# Single and paired changes in a nanobody modelled against a FadR family regulator

The target was a FadR family transcriptional regulator.

Target sequence: MGKLMTQRSDRPSKRTGTKLHPIAETLQAANTGVAQAVVNRILDLVRTGMLRSGDRLPSERELIEILNISRPSLREAIRALSTLGVVDSRHGGGAYITSLDARTLLAPLDFFLSLTPSNLADVFESRRIIEIEIARKAAVNAGDADVEALNGMLVAHENVLADPVGFRILDAQFHGRLWHMSGNTVLDRIAYGLYNMGLDVRRRATEDIALIRRSLGEHKRIVRAVADHDAVGAAEAMSAHLDHIEESTRAMIESDVAALSRISALRR

Starting nanobody, numbered sequentially along the chain: EVQLVESGGGLVQAGESLRLSCAASGSISDFYSVGWYRQPPGKQREGVAAISLAGFTIYAESVKGRFAISKANAKNTVYLQMNSLRPEDTAVYYCKVSTPPLDYWGQGTQVTVSS

The two are predicted to dock like this:
């Protein structure tokens, strides 16, 4: 396919009279293409099953020879694969293919979602779509151990009604268990990212003791539906919970805006 | 304190349609979801459909494509349009309104679908 290197039409002849745009010169000068090609090739081998979880990669020396690349380019590729969670370098030498689980591979998603300016309505629309379906699946999938764990979390919530920090920890654990119970690791990871997008805005709501108490009652309704294997009821209970959180969060934002407006008027 | 009154039940032939209505009374300043449950003869109550404050609809797999839930907030009324009815849809249908943590239930209306 690429064996006719003698044409080398990618080697432009003398570029006399041709003015390259600065962006084109940057792309032409980039040497990271070699490292990216190695990354893509290793990812293809993983995708096709030629490299499997736990497999050891050939040594750096072997890979340099096999791939006919420089050591710095190989090291760049291995670092990129390590950052992606595909490869793990161990003490004593050698790089190994990781467990390739979705939790590890999707960890960067949290960061990318945190960079997006969030609109409260957009966040909650997205949360409803994802978490309502998760709740339905959790109700279908629930085993006795899951129900026991969820009930234990409800008891723990009763012990933190006047402890906003404790409540925030348990709230994250509660929702995290439901995401896991969906049986879909991609949904789990997406829900985690969406949950954290609005966390700063919701912090004030989670510090209101009255709202902490209402949230416990809402969690109880979700757990009851899940324990009863009531998929429609679990989805409904989660939807009502999310609508309550959105309304409470919006009310706090509106109160803050009103207070700032009064302060501005007084300074005049 | 919300009271719910269902209407629109009755006896119909398989393949026909019914529209259930649920009128809410009392003061509801805000409710986060409304839904329909049913209890078939000799079986446990099961969820049929729900609609959230934001208008997101939820359906049991057995009724998707045949049933449609809606609400008219100005009338304090919830509707369940039931099309292409089957004998297995025979049940007492209950309206539910949720203002977590509180739920309010109607008295139920009988729907009977003959083959």
């Amino acid at each position: 396919m690429g064996k006719l290197m003698t044409q080398r039409s990618d080697r432009p002849s003398k570029r006399t009279g041709t003015k390259l745009h600065p962006i084109a010169e940057t792309l032409q000068a980039a040497n990271t293409g070699v490292a990216q090609a190695v990354v893509n090739r290793i990812l293809d081998l993983v995708r096709t099953g030629m490299l499997r979880s736990g497999d050891r990669l050939p040594s750096e020396r072997e890979l340099i020879e096999i791939l006919n690349i420089s050591r710095p380019s190989l090291r760049e590729a291995i670092r990129a694969l390590s950052t992606l969670g595909v490869v793990d370098s161990r003490h004593g030498g050698g790089a190994y293919i990781t467990s390739l689980d979705a939790r590890t591979l999707l960890a960067p998603l949290d960061f990318f979602l945190s960079l997006t300016p969030s609109n409260l309505a957009d966040v909650f629309e997205s949360r409803r779509i994802i978490e309502i379906e998760i709740a339905r699946k959790a109700a279908v999938n629930a085993g006795d151990a899951d129900v026991e764990a969820l009930n234990g979390m409800l008891v723990a919530h009763e012990n933190v009604l006047a402890d906003p920090v404790g409540f925030r920890i348990l709230d994250a654990q509660f929702h995290g268990r439901l995401w896991h119970m969906s049986g879909n690791t991609v949904l789990d990871r997406i829900a985690y990212g969406l949950y954290n997008m609005g966390l700063d805005v919701r912090r004030r709501a989670t510090e209101d003791i009255a709202l902490i108490r209402r949230s416990l009652g809402e969690h109880k309704r979700i757990v009851r539906a899940v324990a009863d294997h009531d998929a429609v009821g679990a989805a409904e209970a989660m939807s009502a919970h999310l609508d309550h959180i959105e309304e409470s969060t919006r009310a706090m934002i509106e109160s803050d805006v009103a207070a700032l407006s009064r302060i501005s008027a007084l300074r005049r | 304190e919300v009271q719910l009154v269902e209407s629109g039940g009755g006896l119909v032939q398989a393949g026909e349609s019914l529209r259930l209505s649920c009128a809410a009374s009392g003061s509801i300043s805000d409710f986060y979801s409304v839904g329909w449950y049913r209890q078939p003869p000799g079986k446990q109550r099961e969820g049929v459909a729900a609609i959230s404050l934001a208008g997101f609809t939820i359906y049991a797999e057995s009724v998707k494509g045949r049933f449609a839930i809606s609400k008219a907030n100005a009338k304090n009324t919830v509707y369940l349009q039931m099309n292409s009815l089957r004998p297995e849809d025979t049940a007492v249908y209950y309206c539910k309104v949720s203002t977590p943590p509180l739920d309010y239930w109607g008295q139920g209306t009988q729907v009977t679908v003959s083959s």

All structures, and all judgments of whether a change raised, lowered or preserved binding, were computed rather than measured.

## Asp103→Glu

Asp103, in the binder's CDR3, formed a salt bridge with the target's Arg221. When Glu was put in its place, predicted affinity fell far below that of the starting design, and the change was dropped. No reliable bound arrangement emerged. Glu keeps the charge but is longer by a methylene group, so the position of the carboxylate may have mattered.

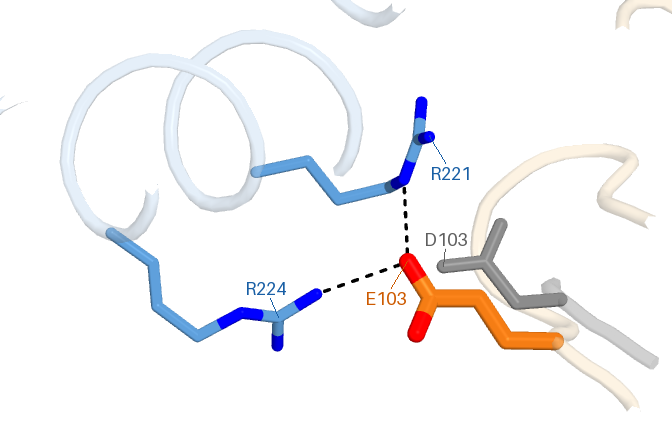
Asp103→Glu near the target's Arg221 and Arg224, with the old side chain in gray, the new one in orange and target residues in blue. These views use one predicted model apiece and draw its polar contacts as dashes; a bond that most other predictions lack is treated as absent in the text.

## Ser33→Arg

Ser33, in CDR1, lay against the target's Glu236 and hydrogen-bonded to it. In the model, Ser33→Arg appeared to leave the binder far worse at binding, and Ser was retained. The variant could not be placed on the target with confidence. Although Arg could in principle pair with Glu236, its long side chain probably needed more room than this site offered.

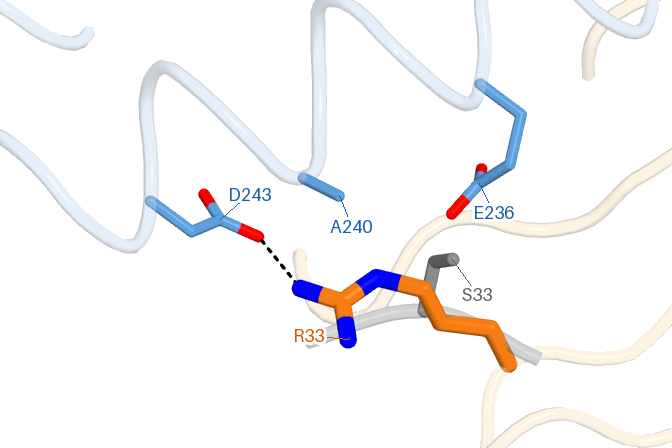
Ser33→Arg with the target's Glu236, Ala240 and Asp243.

## Ala54→Pro

Ala54, in CDR2, only grazed the target's Asp243. With Pro there, binding was expected to decrease relative to the starting design, which remained the best design so far. The model settled on no convincing complex. Ala contributed little direct contact, so the likelier cause was that proline, which restricts the backbone and lacks an amide hydrogen, disturbed the loop.

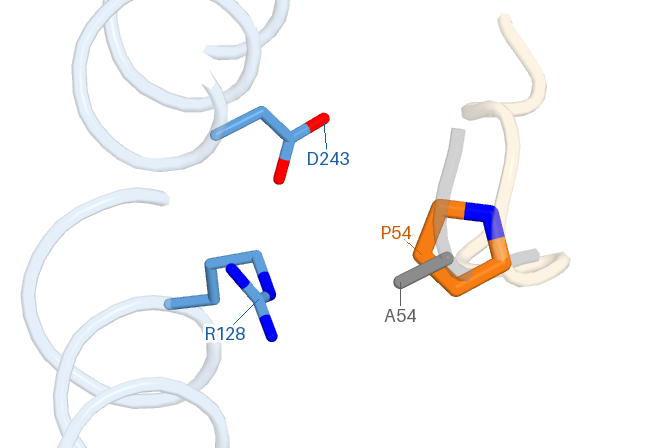
Ala54→Pro with the target's Arg128 and Asp243.

## Tyr59→Phe

Tyr59, in CDR2, made a backbone hydrogen bond with the target's Arg136. After Tyr59→Phe, the modelled complex stayed about as strong as before, and the change was not adopted. Phe59 merely brushed the target's Val232, and the bond to Arg136 was no longer seen. Neither that bond nor the tyrosine hydroxyl seemed essential.

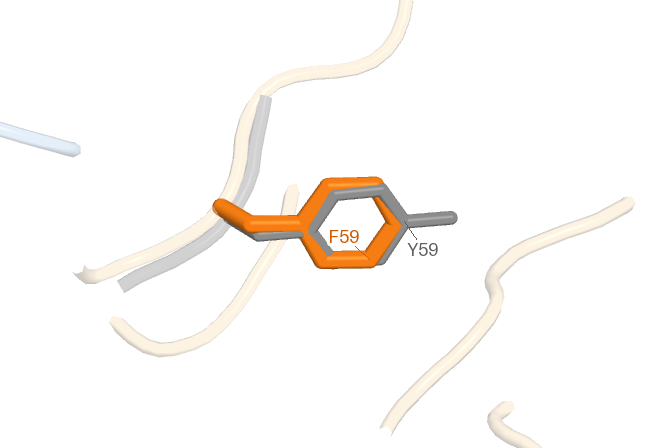
Tyr59→Phe, with no target residue near enough to be drawn.

## Leu53→Ile

Leu53, in CDR2, made marginal contact with the target's Asp243. When it was changed to Ile, predicted binding went up, and this variant became the best design so far. Ile53 rested against Asp243, while the binder's framework residue Tyr37 gained contact with the target's Asp230. Ile branches closer to the backbone than Leu, which may have seated the loop, and with it the nanobody, more snugly.

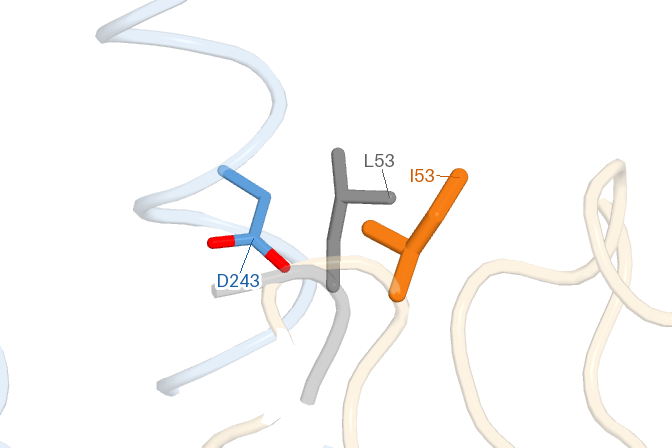
Leu53→Ile beside the target's Asp243.

## Tyr32→Trp

In the Ile53 design, Tyr32 of CDR1 hydrogen-bonded to the target's Glu218 and lay against both Glu218 and Ala240. Predicted affinity after Tyr32→Trp stood below that of the best design so far, so Tyr was kept. Trp32 gave up those contacts and leaned on the target's Arg214 instead. The larger, rigid indole probably fitted poorly in the space that tyrosine had occupied.

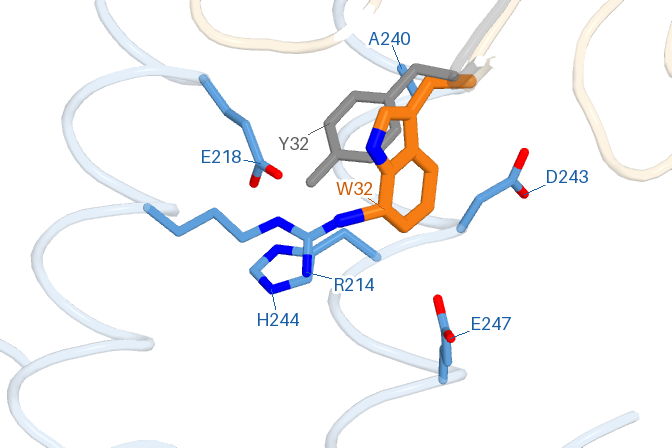
Tyr32→Trp amid target residues including Arg214, Glu218 and Ala240.

## Pro100→Asn

Pro100, in CDR3, had touched the target's Arg221 at the start but held no consistent contact in the Ile53 design. When Asn was introduced, predicted affinity rose, and the change was carried forward. Asn100 made only glancing contact with the target's Arg214, too little to explain the gain. Removing proline may have let CDR3 adopt a more suitable shape.

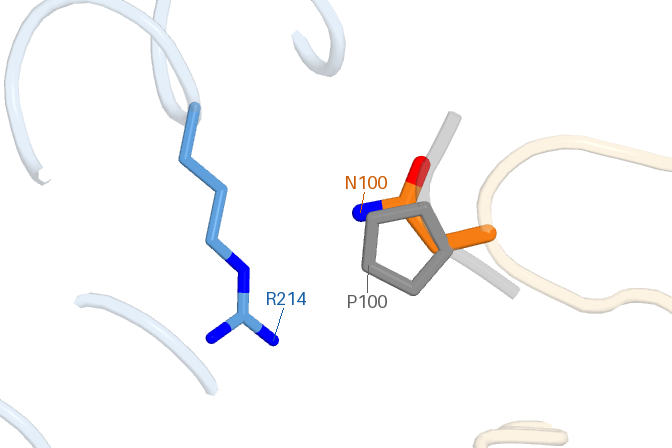
Pro100→Asn near the target's Arg214.

## Phe56→Arg

Phe56, in CDR2, made a hydrophobic contact with the target's Ile132. In the model, Phe56→Arg appeared to make the binder better than the best design so far, and it joined Ile53 and Asn100. Arg56 formed a salt bridge with the target's Asp243 and lay against both Asp243 and Arg128. Elsewhere, the binder's Asp103 gained a salt bridge with the target's Arg224. The new charge pairs apparently outweighed the lost aromatic contact and any repulsion from Arg128.

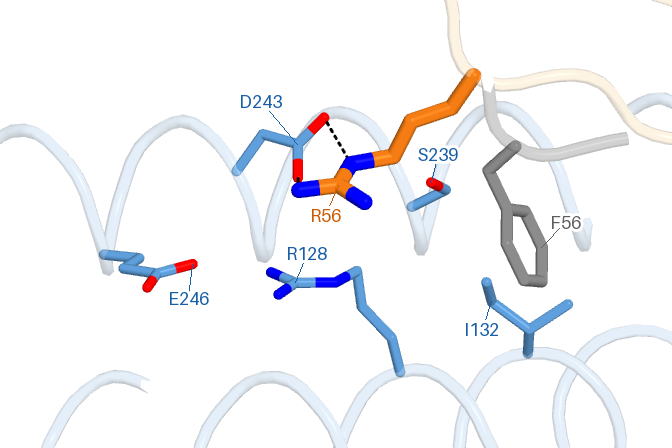
Phe56→Arg among target residues including Arg128, Ile132 and Asp243.

## Tyr32→Arg

By this stage, the binder's Tyr32 sat against the target's Glu218, Arg221 and Ala240. With Tyr32→Arg, binding was expected to stay about level with the best design so far, and Tyr again remained. Arg32 kept contact with Arg221 but came near the like-charged Arg214 of the target, while the binder's Lys96 gained a salt bridge with the target's Asp230. These effects may have offset each other, and flexible Arg was perhaps easier to accommodate than Trp.

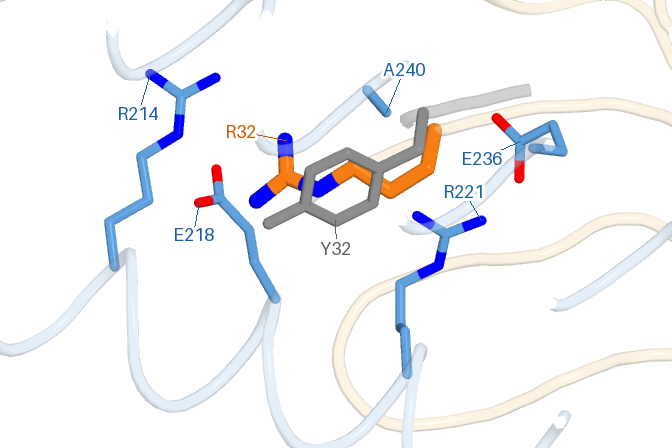
Tyr32→Arg with target residues including Arg214, Glu218 and Arg221.

## Ser52→Thr and Pro101→Glu

Ser52, in CDR2, scarcely reached the target's Asp243, and Pro101, in CDR3, made a backbone hydrogen bond with the target's Arg224. With both changes made together, the modelled complex strengthened, and this variant became the best design so far.

Thr52 settled against the target's Glu236. Glu101 kept the backbone bond and added a salt bridge with the target's Lys220. The binder's Thr99 and Asn100 also gained backbone hydrogen bonds to Arg224, and its Lys96 paired with the target's Asp230. An acidic, less constrained CDR3 plausibly suited this basic stretch of helix, but this variant alone could not separate the two changes.

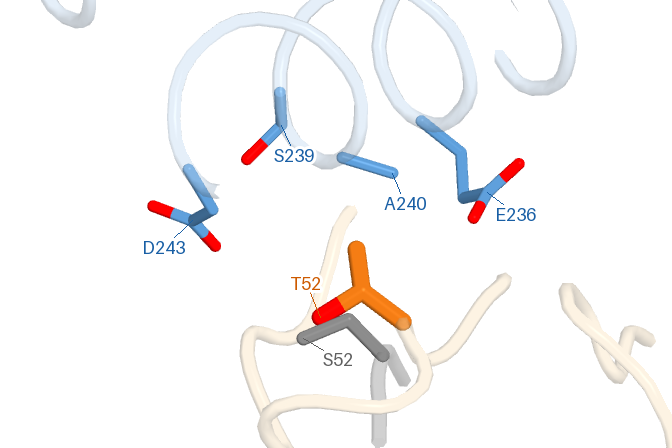
Ser52→Thr with the target's Glu236, Ser239, Ala240 and Asp243.

## Leu102→Pro

Leu102, in CDR3, lightly touched the target's Arg224. When it was changed to Pro, predicted binding stayed about the same, and the change was not kept. Pro102 had no persistent contact with the target. The binder lost the contacts of Thr52 with Glu236, Lys96 with Asp230 and Thr99 with Arg224, while its Tyr32 regained the target's Glu218 and Ala240. The interface seemed to have traded one set of contacts for another.

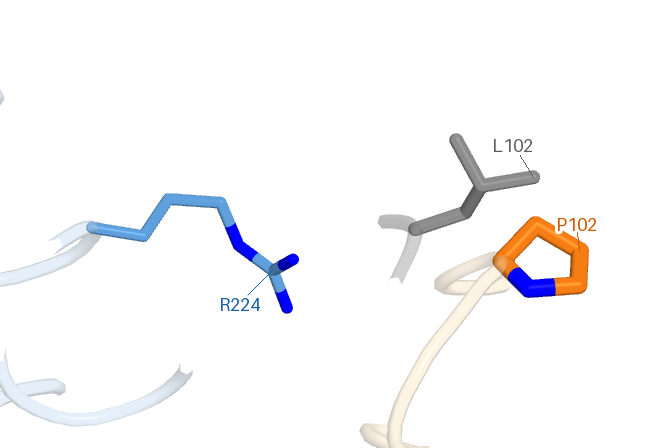
Leu102→Pro near the target's Arg224.

## Ser33→Ala

The binder's Ser33 still hydrogen-bonded to the target's Glu236. Predicted affinity after Ser33→Ala stood roughly level with that of the best design so far, which kept Ser. Ala33 rested against Glu236 without the hydrogen bond. Taken with the Arg variant, this suggested that small size mattered more here than the hydroxyl.

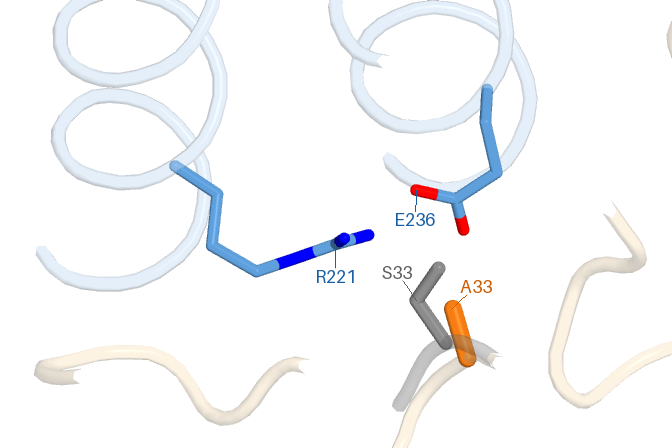
Ser33→Ala with the target's Arg221 and Glu236.

## Thr52→Ser

The binder's Thr52 lay against the target's Glu236. When the original Ser was put back, predicted affinity held, and Thr stayed in the design. Ser52 only skimmed Glu236, so the extra methyl group of Thr seemed to add little. Because Glu101 was still present, this variant pointed to Pro101→Glu as the main source of the earlier paired gain.

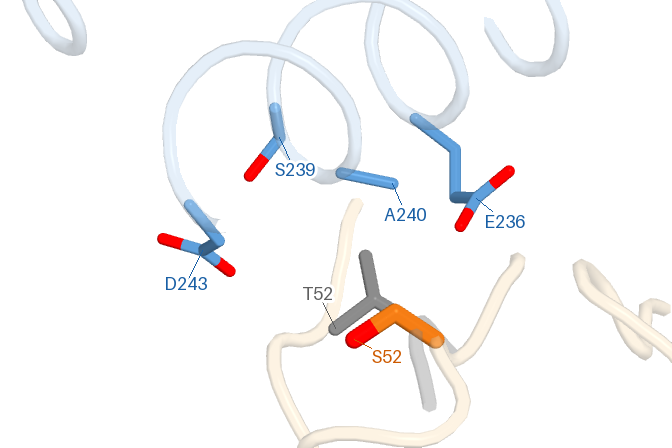
Thr52→Ser with target residues including Glu236 and Asp243.

## Thr52→Gly

Thr52→Gly removed the whole side chain that touched the target's Glu236. In the model, this left the binder no better or worse than the best design so far, and Thr was retained. Gly52 had only faint contact with Glu236. The similar results for Thr, Ser and Gly implied that this side chain contributed little.

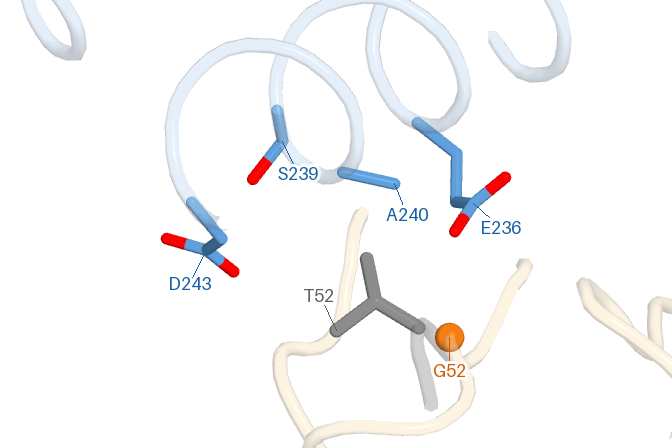
Thr52→Gly with the target's Glu236, Ser239, Ala240 and Asp243.

## The best design and what the predictions favored

The best design overall carried Ser52→Thr, Leu53→Ile, Phe56→Arg, Pro100→Asn and Pro101→Glu. It was predicted to bind far better than the starting nanobody, through a confidently modelled interface.

Final sequence: EVQLVESGGGLVQAGESLRLSCAASGSISDFYSVGWYRQPPGKQREGVAAITIAGRTIYAESVKGRFAISKANAKNTVYLQMNSLRPEDTAVYYCKVSTNELDYWGQGTQVTVSS

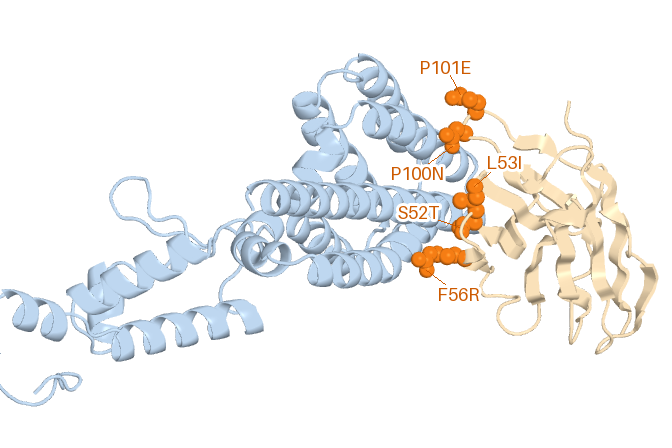
The final complex, with the target in pale blue, the binder in pale orange and side chains that differ from the start as orange spheres.

The predictions favored a binder that matched the charges on this largely helical surface. In CDR3, that meant Glu101 facing the target's Lys220 and a short acidic Asp103 facing its Arg224, which also bonded to the backbone of binder residues 99 to 101. Asn and Glu fared better than the prolines at 100 and 101. The target's Asp243 was well served by the binder's Arg56, with Ile preferred to Leu at nearby position 53, and its Asp230 was met by the binder's Lys96 and Tyr37.

The binder's Ile58, never varied, supplied nonpolar contact with the target's Ile132, Val232, Ala235 and Glu236. Small binder residues at 33, 50 and 52 also lay against Glu236, with Ser or Ala acceptable at 33 and Thr, Ser or Gly at 52. Arg32, Phe59 and Pro102 were tolerated in the binder without benefit. The predictions disfavored Trp at 32 and Pro at 54 and, most strongly, Arg at 33 and Glu at 103.